A tyrosine exposed on a strand, with a methionine close by, marks this site on a PadR family transcriptional regulator from Vagococcus. An 80-residue minibinder lays its second and third helices across the target's strands and the adjoining helices. All structures here are predicted, and all changes in binding are computed from them rather than measured.

Target sequence: MKENKKNNSQGRKRGRKVDSYLLLFLAKKDCYGGELVTMCEELIPNNQFDSAMVYRTLKKLGEESAIISSYKEVDTKMIRFYSMTEYGRTLLQECKKNVLSNIENLNFFLEEYEKLEE

Starting binder sequence: SGGPTPREALERFADFLRSRAPEGPLKPQEVYNFLLEQVYEAWKRSPEARAEAREALRRMHELYQELARRRAEALRRARQ

Modelled complex:
């Protein structure tokens, strides 16, 4: 059977987790979009978040007022940068809670799998 | 090269309103984003306005962060 079904793609599931990582990175400092793509690639183990997912998620977080974008002049160019808002920090705390819950679920799966191997 | 005429400014805002999906009341963040893009466009078109545009961008960013801070605080108080 196909390894990536459109309805159950790992990309969609990981896309929801992109929110958590982008908020986490922006809690540390303001970032450019390209910088965030690079941080995903370099810092997240087994990262599958690509540029399109990152920018789509930045747009969504902006629409939710969790982050705000602006322009900063660098040399002779205006470059869009992103900042986390106070509301975004509240959402990040919920992200931590959800991550802890997911860890419990994943540990349960692994525990049950090990029972198959006796 | 100058700023938009009043007619042009009105048409840009009207286009912005038309481009919104039917989403209910206009949200402050939508207005902020529209204004942000207008300042960026002014920066692009008018070299003599660039210093003022940079300052406007800085002030808009700071204002929005301040308002977001106050909103978060108000929400916490309302939940007590």
């Amino acid at each position: 059977m196909k390894e990536n079904k459109k309805n159950n793609s790992q990309g969609r599931k990981r896309g929801r987790k992109v929110d958590s990582y982008l908020l986490l990175f922006l809690a540390k400092k303001d970032c450019y979009g390209g910088e965030l793509v690079t941080m995903c690639e370099e810092l997240i183990p087994n990262n599958q978040f690509d540029s399109a997912m990152v920018y789509r998620t930045l747009k969504k977080l902006g629409e939710e007022s969790a982050i705000i974008s602006s322009y900063k002049e660098v040399d002779t160019k205006m470059i869009r940068f992103y900042s986390m808002t106070e509301y975004g920090r509240t959402l990040l705390q919920e992200c931590k809670k959800n991550v802890l819950s997911n860890i419990e679920n994943l540990n349960f799966f692994l525990e049950e799998y090990e029972k198959l191997e006796e | 090269s100058g700023g938009p005429t009043p007619r042009e400014a009105l048409e840009r805002f009207a286009d912005f309103l038309r481009s919104r999906a039917p989403e209910g009341p206009l949200k402050p963040q939508e207005v902020y984003n529209f204004l942000l893009e207008q300042v960026y466009e002014a920066w692009k078109r008018s070299p003599e306005a660039r210093a003022e545009a940079r300052e406007a961008l800085r002030r808009m960013h700071e204002l929005y962060q301040e308002l977001a801070r106050r909103r978060a605080e108000a929400l916490r108080r309302a939940r007590q």

Each variant is made from, and compared with, the best design so far, called the baseline. Mutations are always in the binder.

The first variant combines Gln29 to Asp, Trp43 to Tyr and Leu57 to Phe. On the target, Gln29 touches Gly62, Leu57 meets Tyr71 and Met78, and Trp43 hydrogen-bonds to Glu73 while lying against Thr76, Lys77 and Met78. Computed binding goes down. No reliable bound structure emerges, and the three effects cannot be separated.

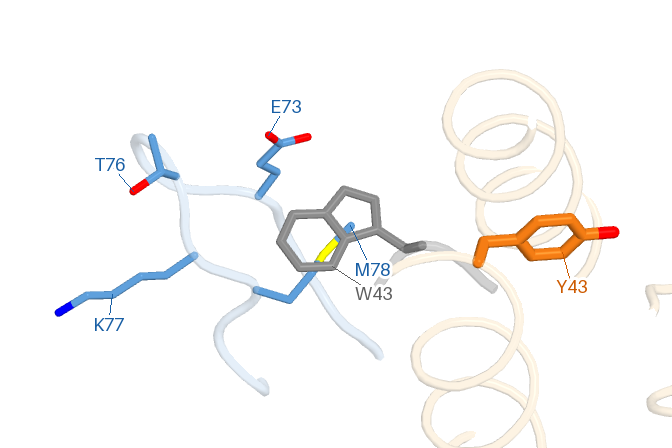
Trp43 to Tyr, overlaid on the baseline pose, with the old side chain gray, the new one orange, and target Glu73, Thr76, Lys77 and Met78 blue. Each close-up shows one of several predicted models, with close polar atoms joined by dashes; the discussion ignores those that don't recur across predictions.

Gln29 to Asp is next made alone, at the second helix's contact with target Gly62. It is predicted to weaken binding. The binder's placement is uncertain, but the added negative charge may be repelled by nearby target Glu63.

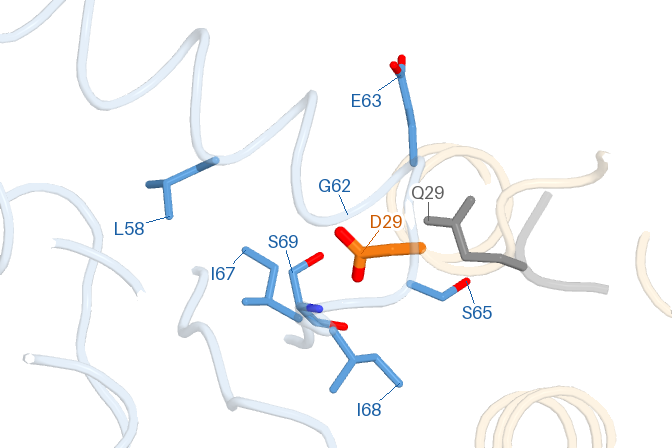
Gln29 to Asp, overlaid on the baseline pose near target Gly62 and Glu63.

Leu36 to Val is paired with Gln65 to Arg. Leu36 rests on target Ser70 and Tyr71, while Gln65 touches target Thr85 and hydrogen-bonds to the backbone of Met84. The pair is expected to reduce affinity, and no clear complex is predicted. Valine may fall short of the strand, or arginine may fail to replace the hydrogen bond.

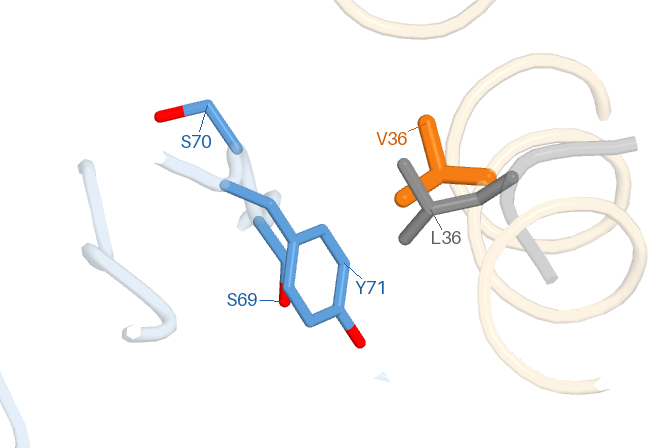
Leu36 to Val beside target Ser69, Ser70 and Tyr71.

Leu36 to Lys and Tyr40 to Asp change two neighbors of target Tyr71, the second of which also touches target Met78. Computed binding falls. The variant cannot be placed with confidence, though putting charges in place of these largely nonpolar contacts could be costly.

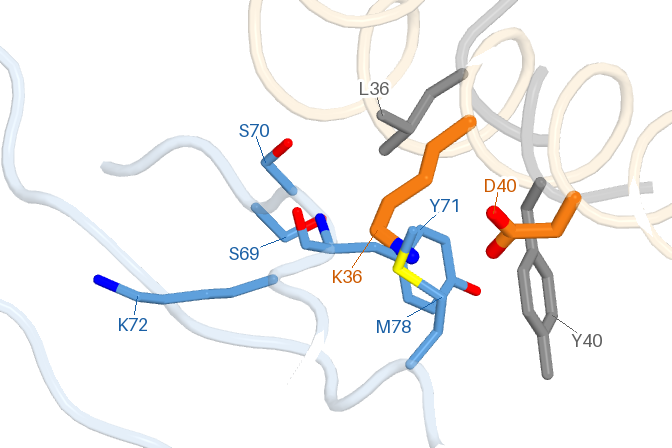
Leu36 to Lys and Tyr40 to Asp, overlaid on the baseline pose by target Tyr71 and Met78.

His61 to Lys replaces a third-helix ring that sits against target Ile68 and Phe81 and hydrogen-bonds to Ser83. Computed binding is essentially unchanged, and the mutation is not kept. Lysine retains the hydrogen bond and forms a salt bridge with target Asp30, which may offset the lost packing.

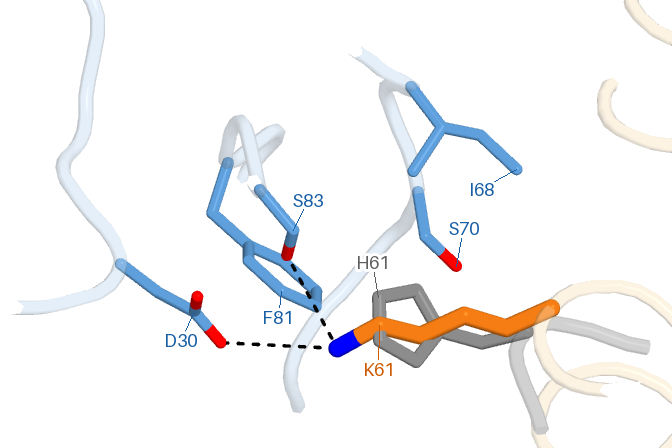
His61 to Lys among target Asp30, Ile68, Phe81 and Ser83.

Arg54 to Tyr alters a third-helix residue that forms a salt bridge with target Glu73. The change is predicted to weaken binding. With no dependable structure, one can only infer that a bulky, neutral ring is a poor partner for that carboxylate.

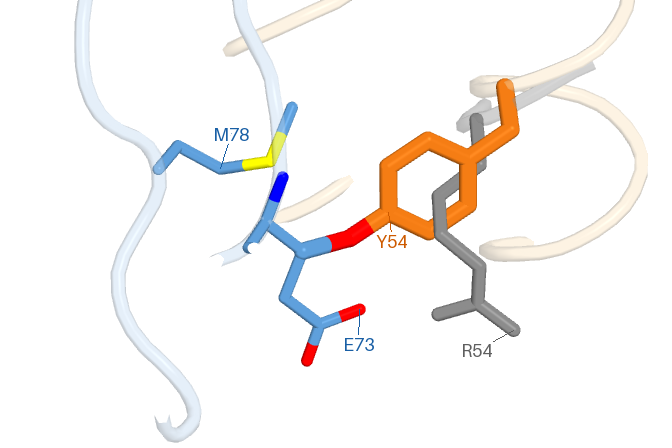
Arg54 to Tyr near target Glu73 and Met78.

Glu37 to Val, Leu57 to Trp and Arg71 to Leu come together. Glu37 hydrogen-bonds to target Tyr71 and pairs with target Arg80, Leu57 covers target Tyr71 and Met78, and binder Arg71 grazes target Ser65. Computed binding goes down, leaving the starting design as the baseline. The bound geometry is unresolved, so lost polar contacts and crowding by tryptophan both remain possible causes.

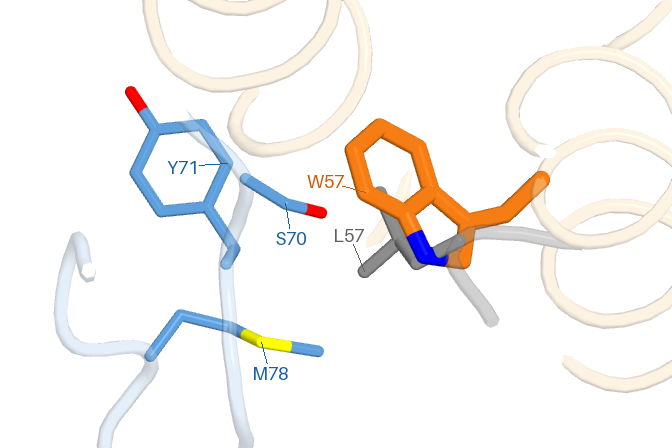
Leu57 to Trp, overlaid on the baseline pose by target Ser70, Tyr71 and Met78.

Tyr40 to Lys replaces the second-helix ring lying on target Tyr71 and Met78. It is expected to enhance affinity and enters the baseline. Lysine touches the same two residues, so the contacts do not explain the gain, although its flexible hydrocarbon stem may fit more easily than a ring.

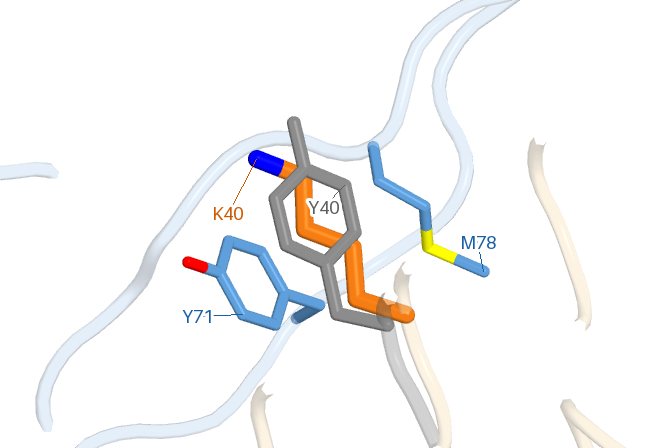
Tyr40 to Lys against target Tyr71 and Met78.

Asn33 to Arg changes a second-helix residue that only brushes target Ser69. Computed binding drops sharply, and no convincing complex forms in the prediction. A long, positive side chain may lack room here or be repelled by target Lys59 and Arg80.

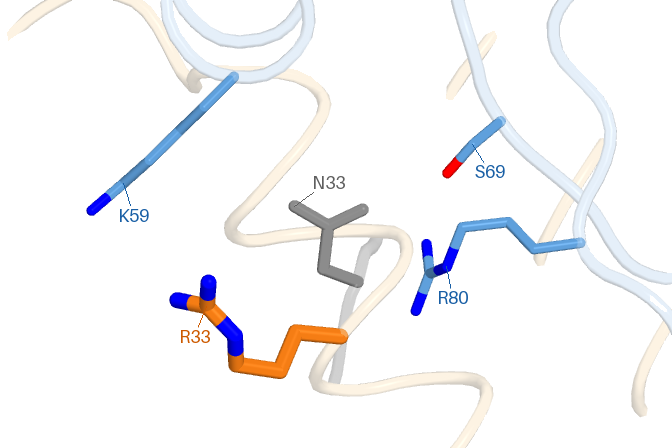
Asn33 to Arg, overlaid on the baseline pose near target Lys59, Ser69 and Arg80.

The next variant carries Tyr32 to His, Lys40 to Val and Leu67 to Tyr. Tyr32 touches target Ile68 and hydrogen-bonds to the backbone of Ser69, Lys40 lies on target Tyr71 and Met78, and Leu67 has no consistent partner. The set is predicted to strengthen binding, and all three are carried forward. His32 hydrogen-bonds to target Tyr71 and touches Arg80, Val40 keeps the lysine's contacts, and Tyr67 stays off the interface. Binder Gln65 gains target Ile68, while binder Leu36 loses its strand contacts and binder Arg71 leaves target Tyr87. The new hydrogen bond or the compact valine may help, but neither is isolated.

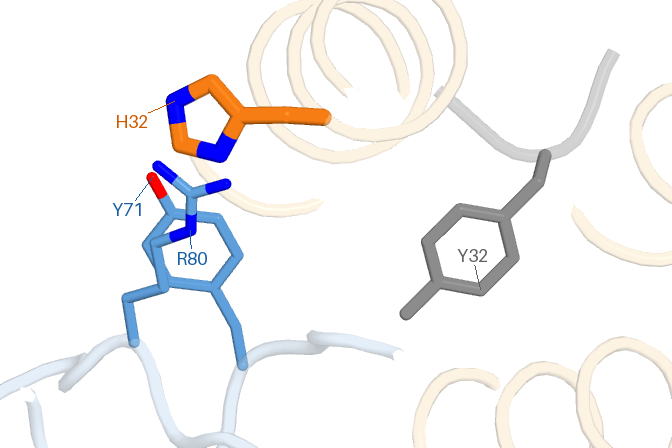
Tyr32 to His by target Tyr71 and Arg80, with the earlier binder overlaid on the new pose.

Trp43 to Glu, Arg54 to Asn and His61 to Phe change both partners of target Glu73 and the partner of target Ser83. Together they are expected to reduce affinity greatly. No trustworthy pose results, but exchanging a broad ring for a negative charge beside Glu73 is a plausible contributor.

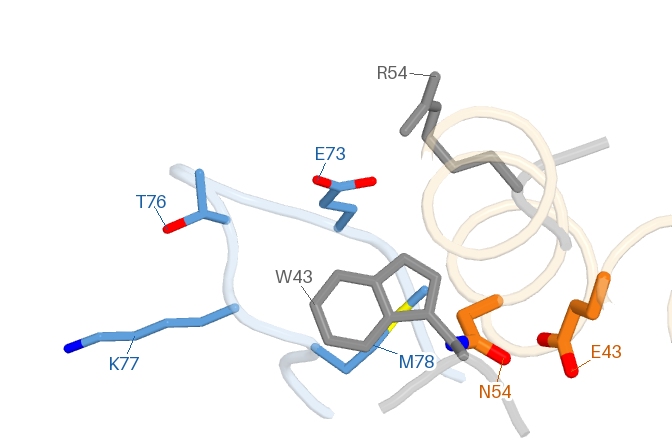
Trp43 to Glu and Arg54 to Asn, overlaid on the baseline pose by target Glu73 and Met78.

Gln65 to Met replaces the amide that touches target Ile68 and Thr85 and bonds to the Met84 backbone. Computed binding holds about level, so glutamine stays. Methionine keeps both packing contacts, and its greater hydrophobicity perhaps makes up for the missing hydrogen bond.

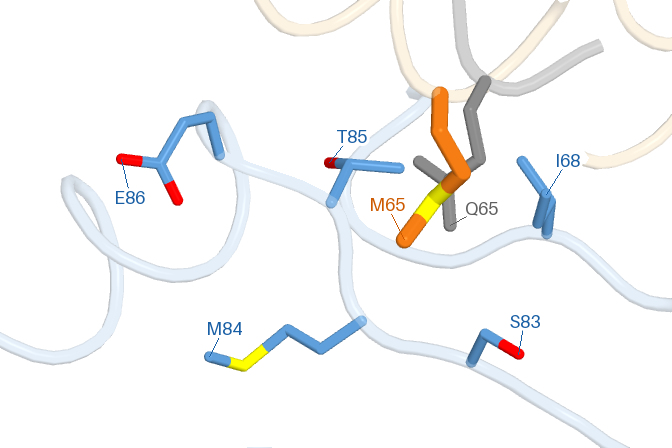
Gln65 to Met near target Ile68, Met84 and Thr85.

Pro4 to Leu falls in a loop near the binder's N terminus that makes no lasting contact with the target. Computed binding goes up, and this variant becomes the baseline. Leu4 has no steady partner either, though binder Leu36 regains target Tyr71. The effect is presumably indirect.

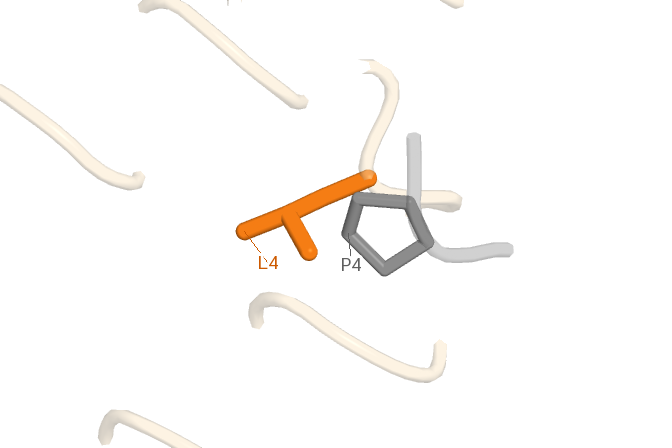
Pro4 to Leu, with the earlier binder overlaid on the new pose and no target residue close enough to draw.

Leu57 to Trp, His61 to Ala and Ala72 to Met run along the third helix. On the target, Leu57 meets Tyr71 and Met78, His61 meets Ile68, Phe81 and Ser83, and Ala72 meets Tyr87. This combination is predicted to weaken binding severely and leaves the placement unclear. Tryptophan may overfill one spot while alanine leaves a gap at the next.

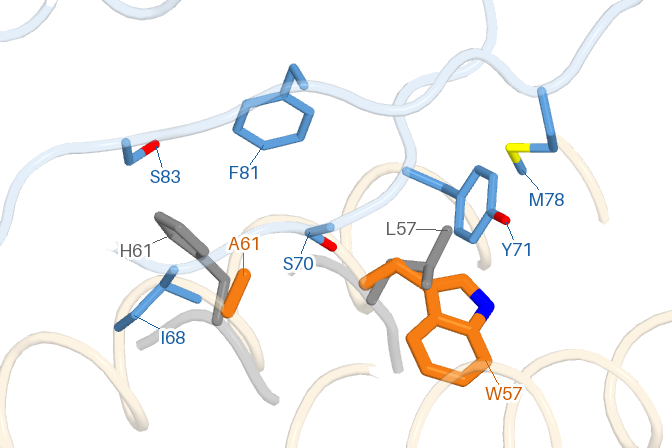
Leu57 to Trp and His61 to Ala, overlaid on the baseline pose by target Ile68, Tyr71, Met78 and Phe81.

Leu57 to Met and His61 to Lys revisit the contacts with target Tyr71 and Met78 and with target Ile68, Phe81 and Ser83. Computed binding goes down steeply. Met57 retains only Met78, and Lys61 again trades its packing for a salt bridge with target Asp30. Among other shifts, binder Trp43 loses target Thr76 and binder Gln65 loses target Ile68, while binder His32 and Tyr64 gain hydrogen bonds. Since Lys61 alone is neutral on an earlier baseline, the cause may be Met57 or the loss of packing at both positions at once.

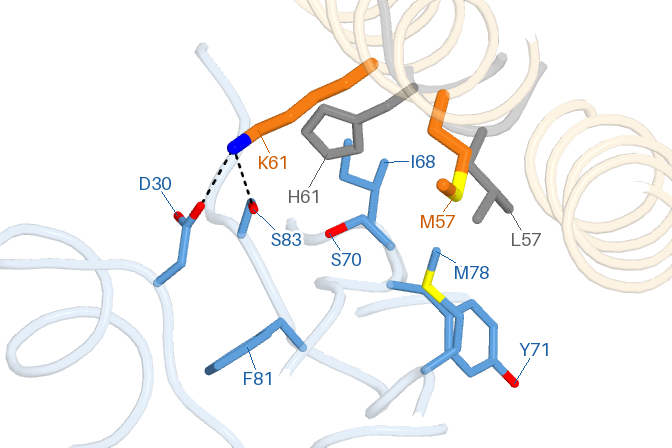
Leu57 to Met and His61 to Lys among target Asp30, Ile68, Tyr71, Met78 and Ser83.

Lys27 to Gly accompanies Arg54 to Asn. Lys27, in a loop, makes slight contact with target Glu63, and Arg54 holds its salt bridge with target Glu73. The pair is expected to enhance affinity and is retained. Gly27 forms a backbone-to-backbone hydrogen bond with Glu63 and Asn54 hydrogen-bonds to Glu73, although binder Glu37 loses its polar links to target Tyr71 and Arg80. Glycine's flexibility may let the loop approach, but the credit cannot be divided.

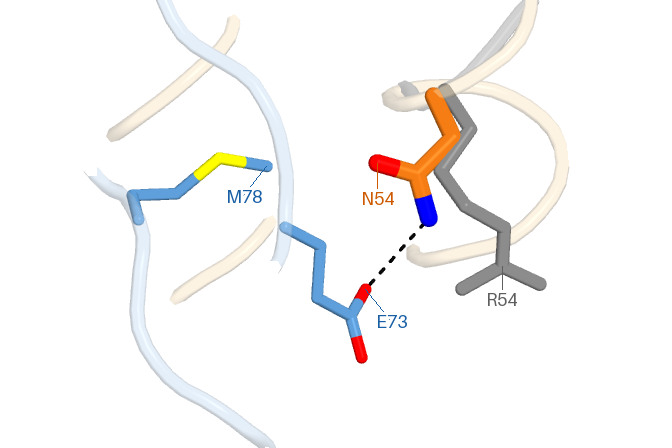
Arg54 to Asn near target Glu73 and Met78.

Trp43 to Phe and Leu75 to Met alter, respectively, the ring against target Glu73, Thr76, Lys77 and Met78 and a contact with target Tyr87. Computed binding falls far below the baseline, with no well-defined complex. Phenylalanine is smaller than tryptophan and cannot donate its hydrogen bond, which may account for part of the loss.

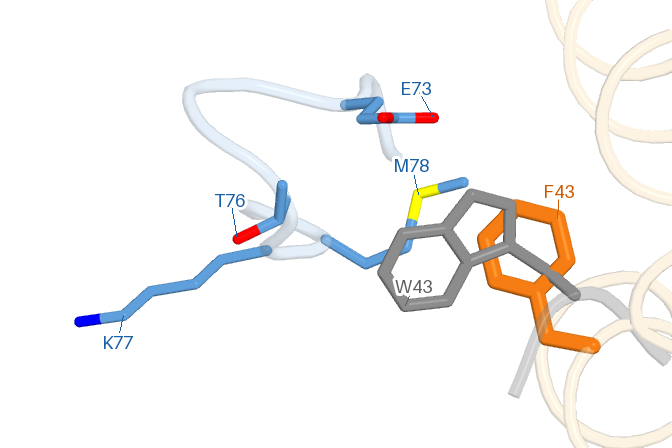
Trp43 to Phe, overlaid on the baseline pose by target Glu73, Thr76, Lys77 and Met78.

Leu75 to His changes only the contact with target Tyr87, near the end of the third helix. Predicted affinity is about the same, and leucine remains. Histidine still touches Tyr87 and hydrogen-bonds to target Glu94, which also gains a salt bridge from binder Arg79. Such peripheral polar contacts may add little because water competes for them.

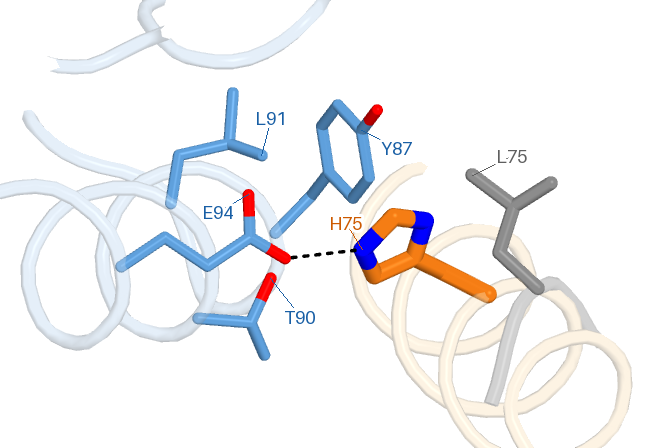
Leu75 to His near target Tyr87 and Glu94.

Leu36 to Ser, Val40 to Leu and Asn54 to His are made together. Leu36 and Val40 both touch target Tyr71, Val40 also meets target Met78, and Asn54 bonds to target Glu73. The variant is predicted to weaken binding markedly. Its pose is uncertain, but serine may uncover the tyrosine, or the two larger residues may crowd their sites.

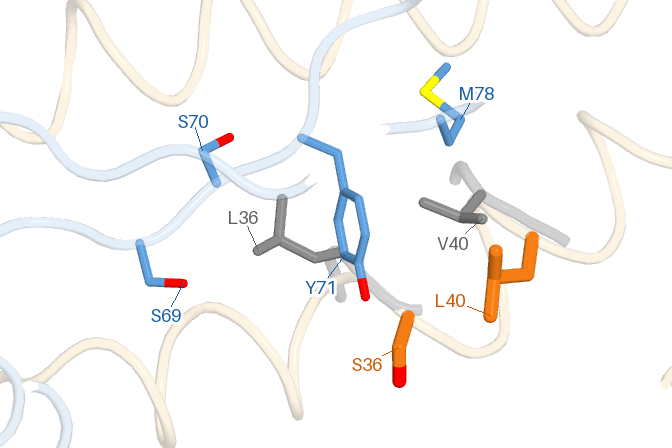
Leu36 to Ser and Val40 to Leu, overlaid on the baseline pose by target Tyr71 and Met78.

The best design overall carries Pro4 to Leu, Lys27 to Gly, Tyr32 to His, Tyr40 to Val, Arg54 to Asn and Leu67 to Tyr. Its computed binding is far above that of the start, and its interface is predicted with confidence.

Final binder sequence: SGGLTPREALERFADFLRSRAPEGPLGPQEVHNFLLEQVVEAWKRSPEARAEANEALRRMHELYQEYARRRAEALRRARQ

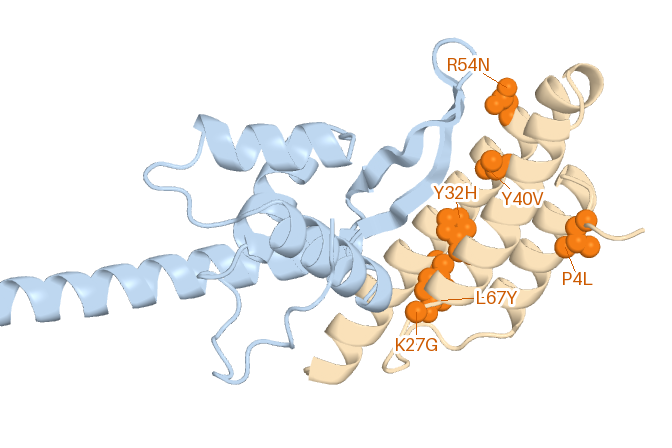
The final complex, with the target pale blue, the binder pale orange and side chains that differ from the start as orange spheres.

The predictions favor a binder that covers target Tyr71 and Met78 with modestly sized aliphatic side chains, here Leu36, Val40 and Leu57. Position 40 also accepts lysine, which is preferred to tyrosine. Beside this patch, binder Trp43 supplies a broad ring and a hydrogen bond to target Glu73, and position 54 offers that carboxylate a second partner as asparagine or arginine. Every variant that replaces Leu36, Trp43 or Leu57 has lower computed binding, although none of these is changed alone.

Farther along, binder His61, Tyr64 and Gln65 cover target Ile68, and Ala72 and Leu75 meet target Tyr87. This stretch tolerates lysine at 61, methionine at 65 or histidine at 75 as single mutations, without a predicted gain. At the other edge, binder Gly27 makes a backbone hydrogen bond with target Glu63. The predictions argue against aspartate at binder position 29, arginine at 33, tyrosine at 54, and giving up packing at 57 and 61 together.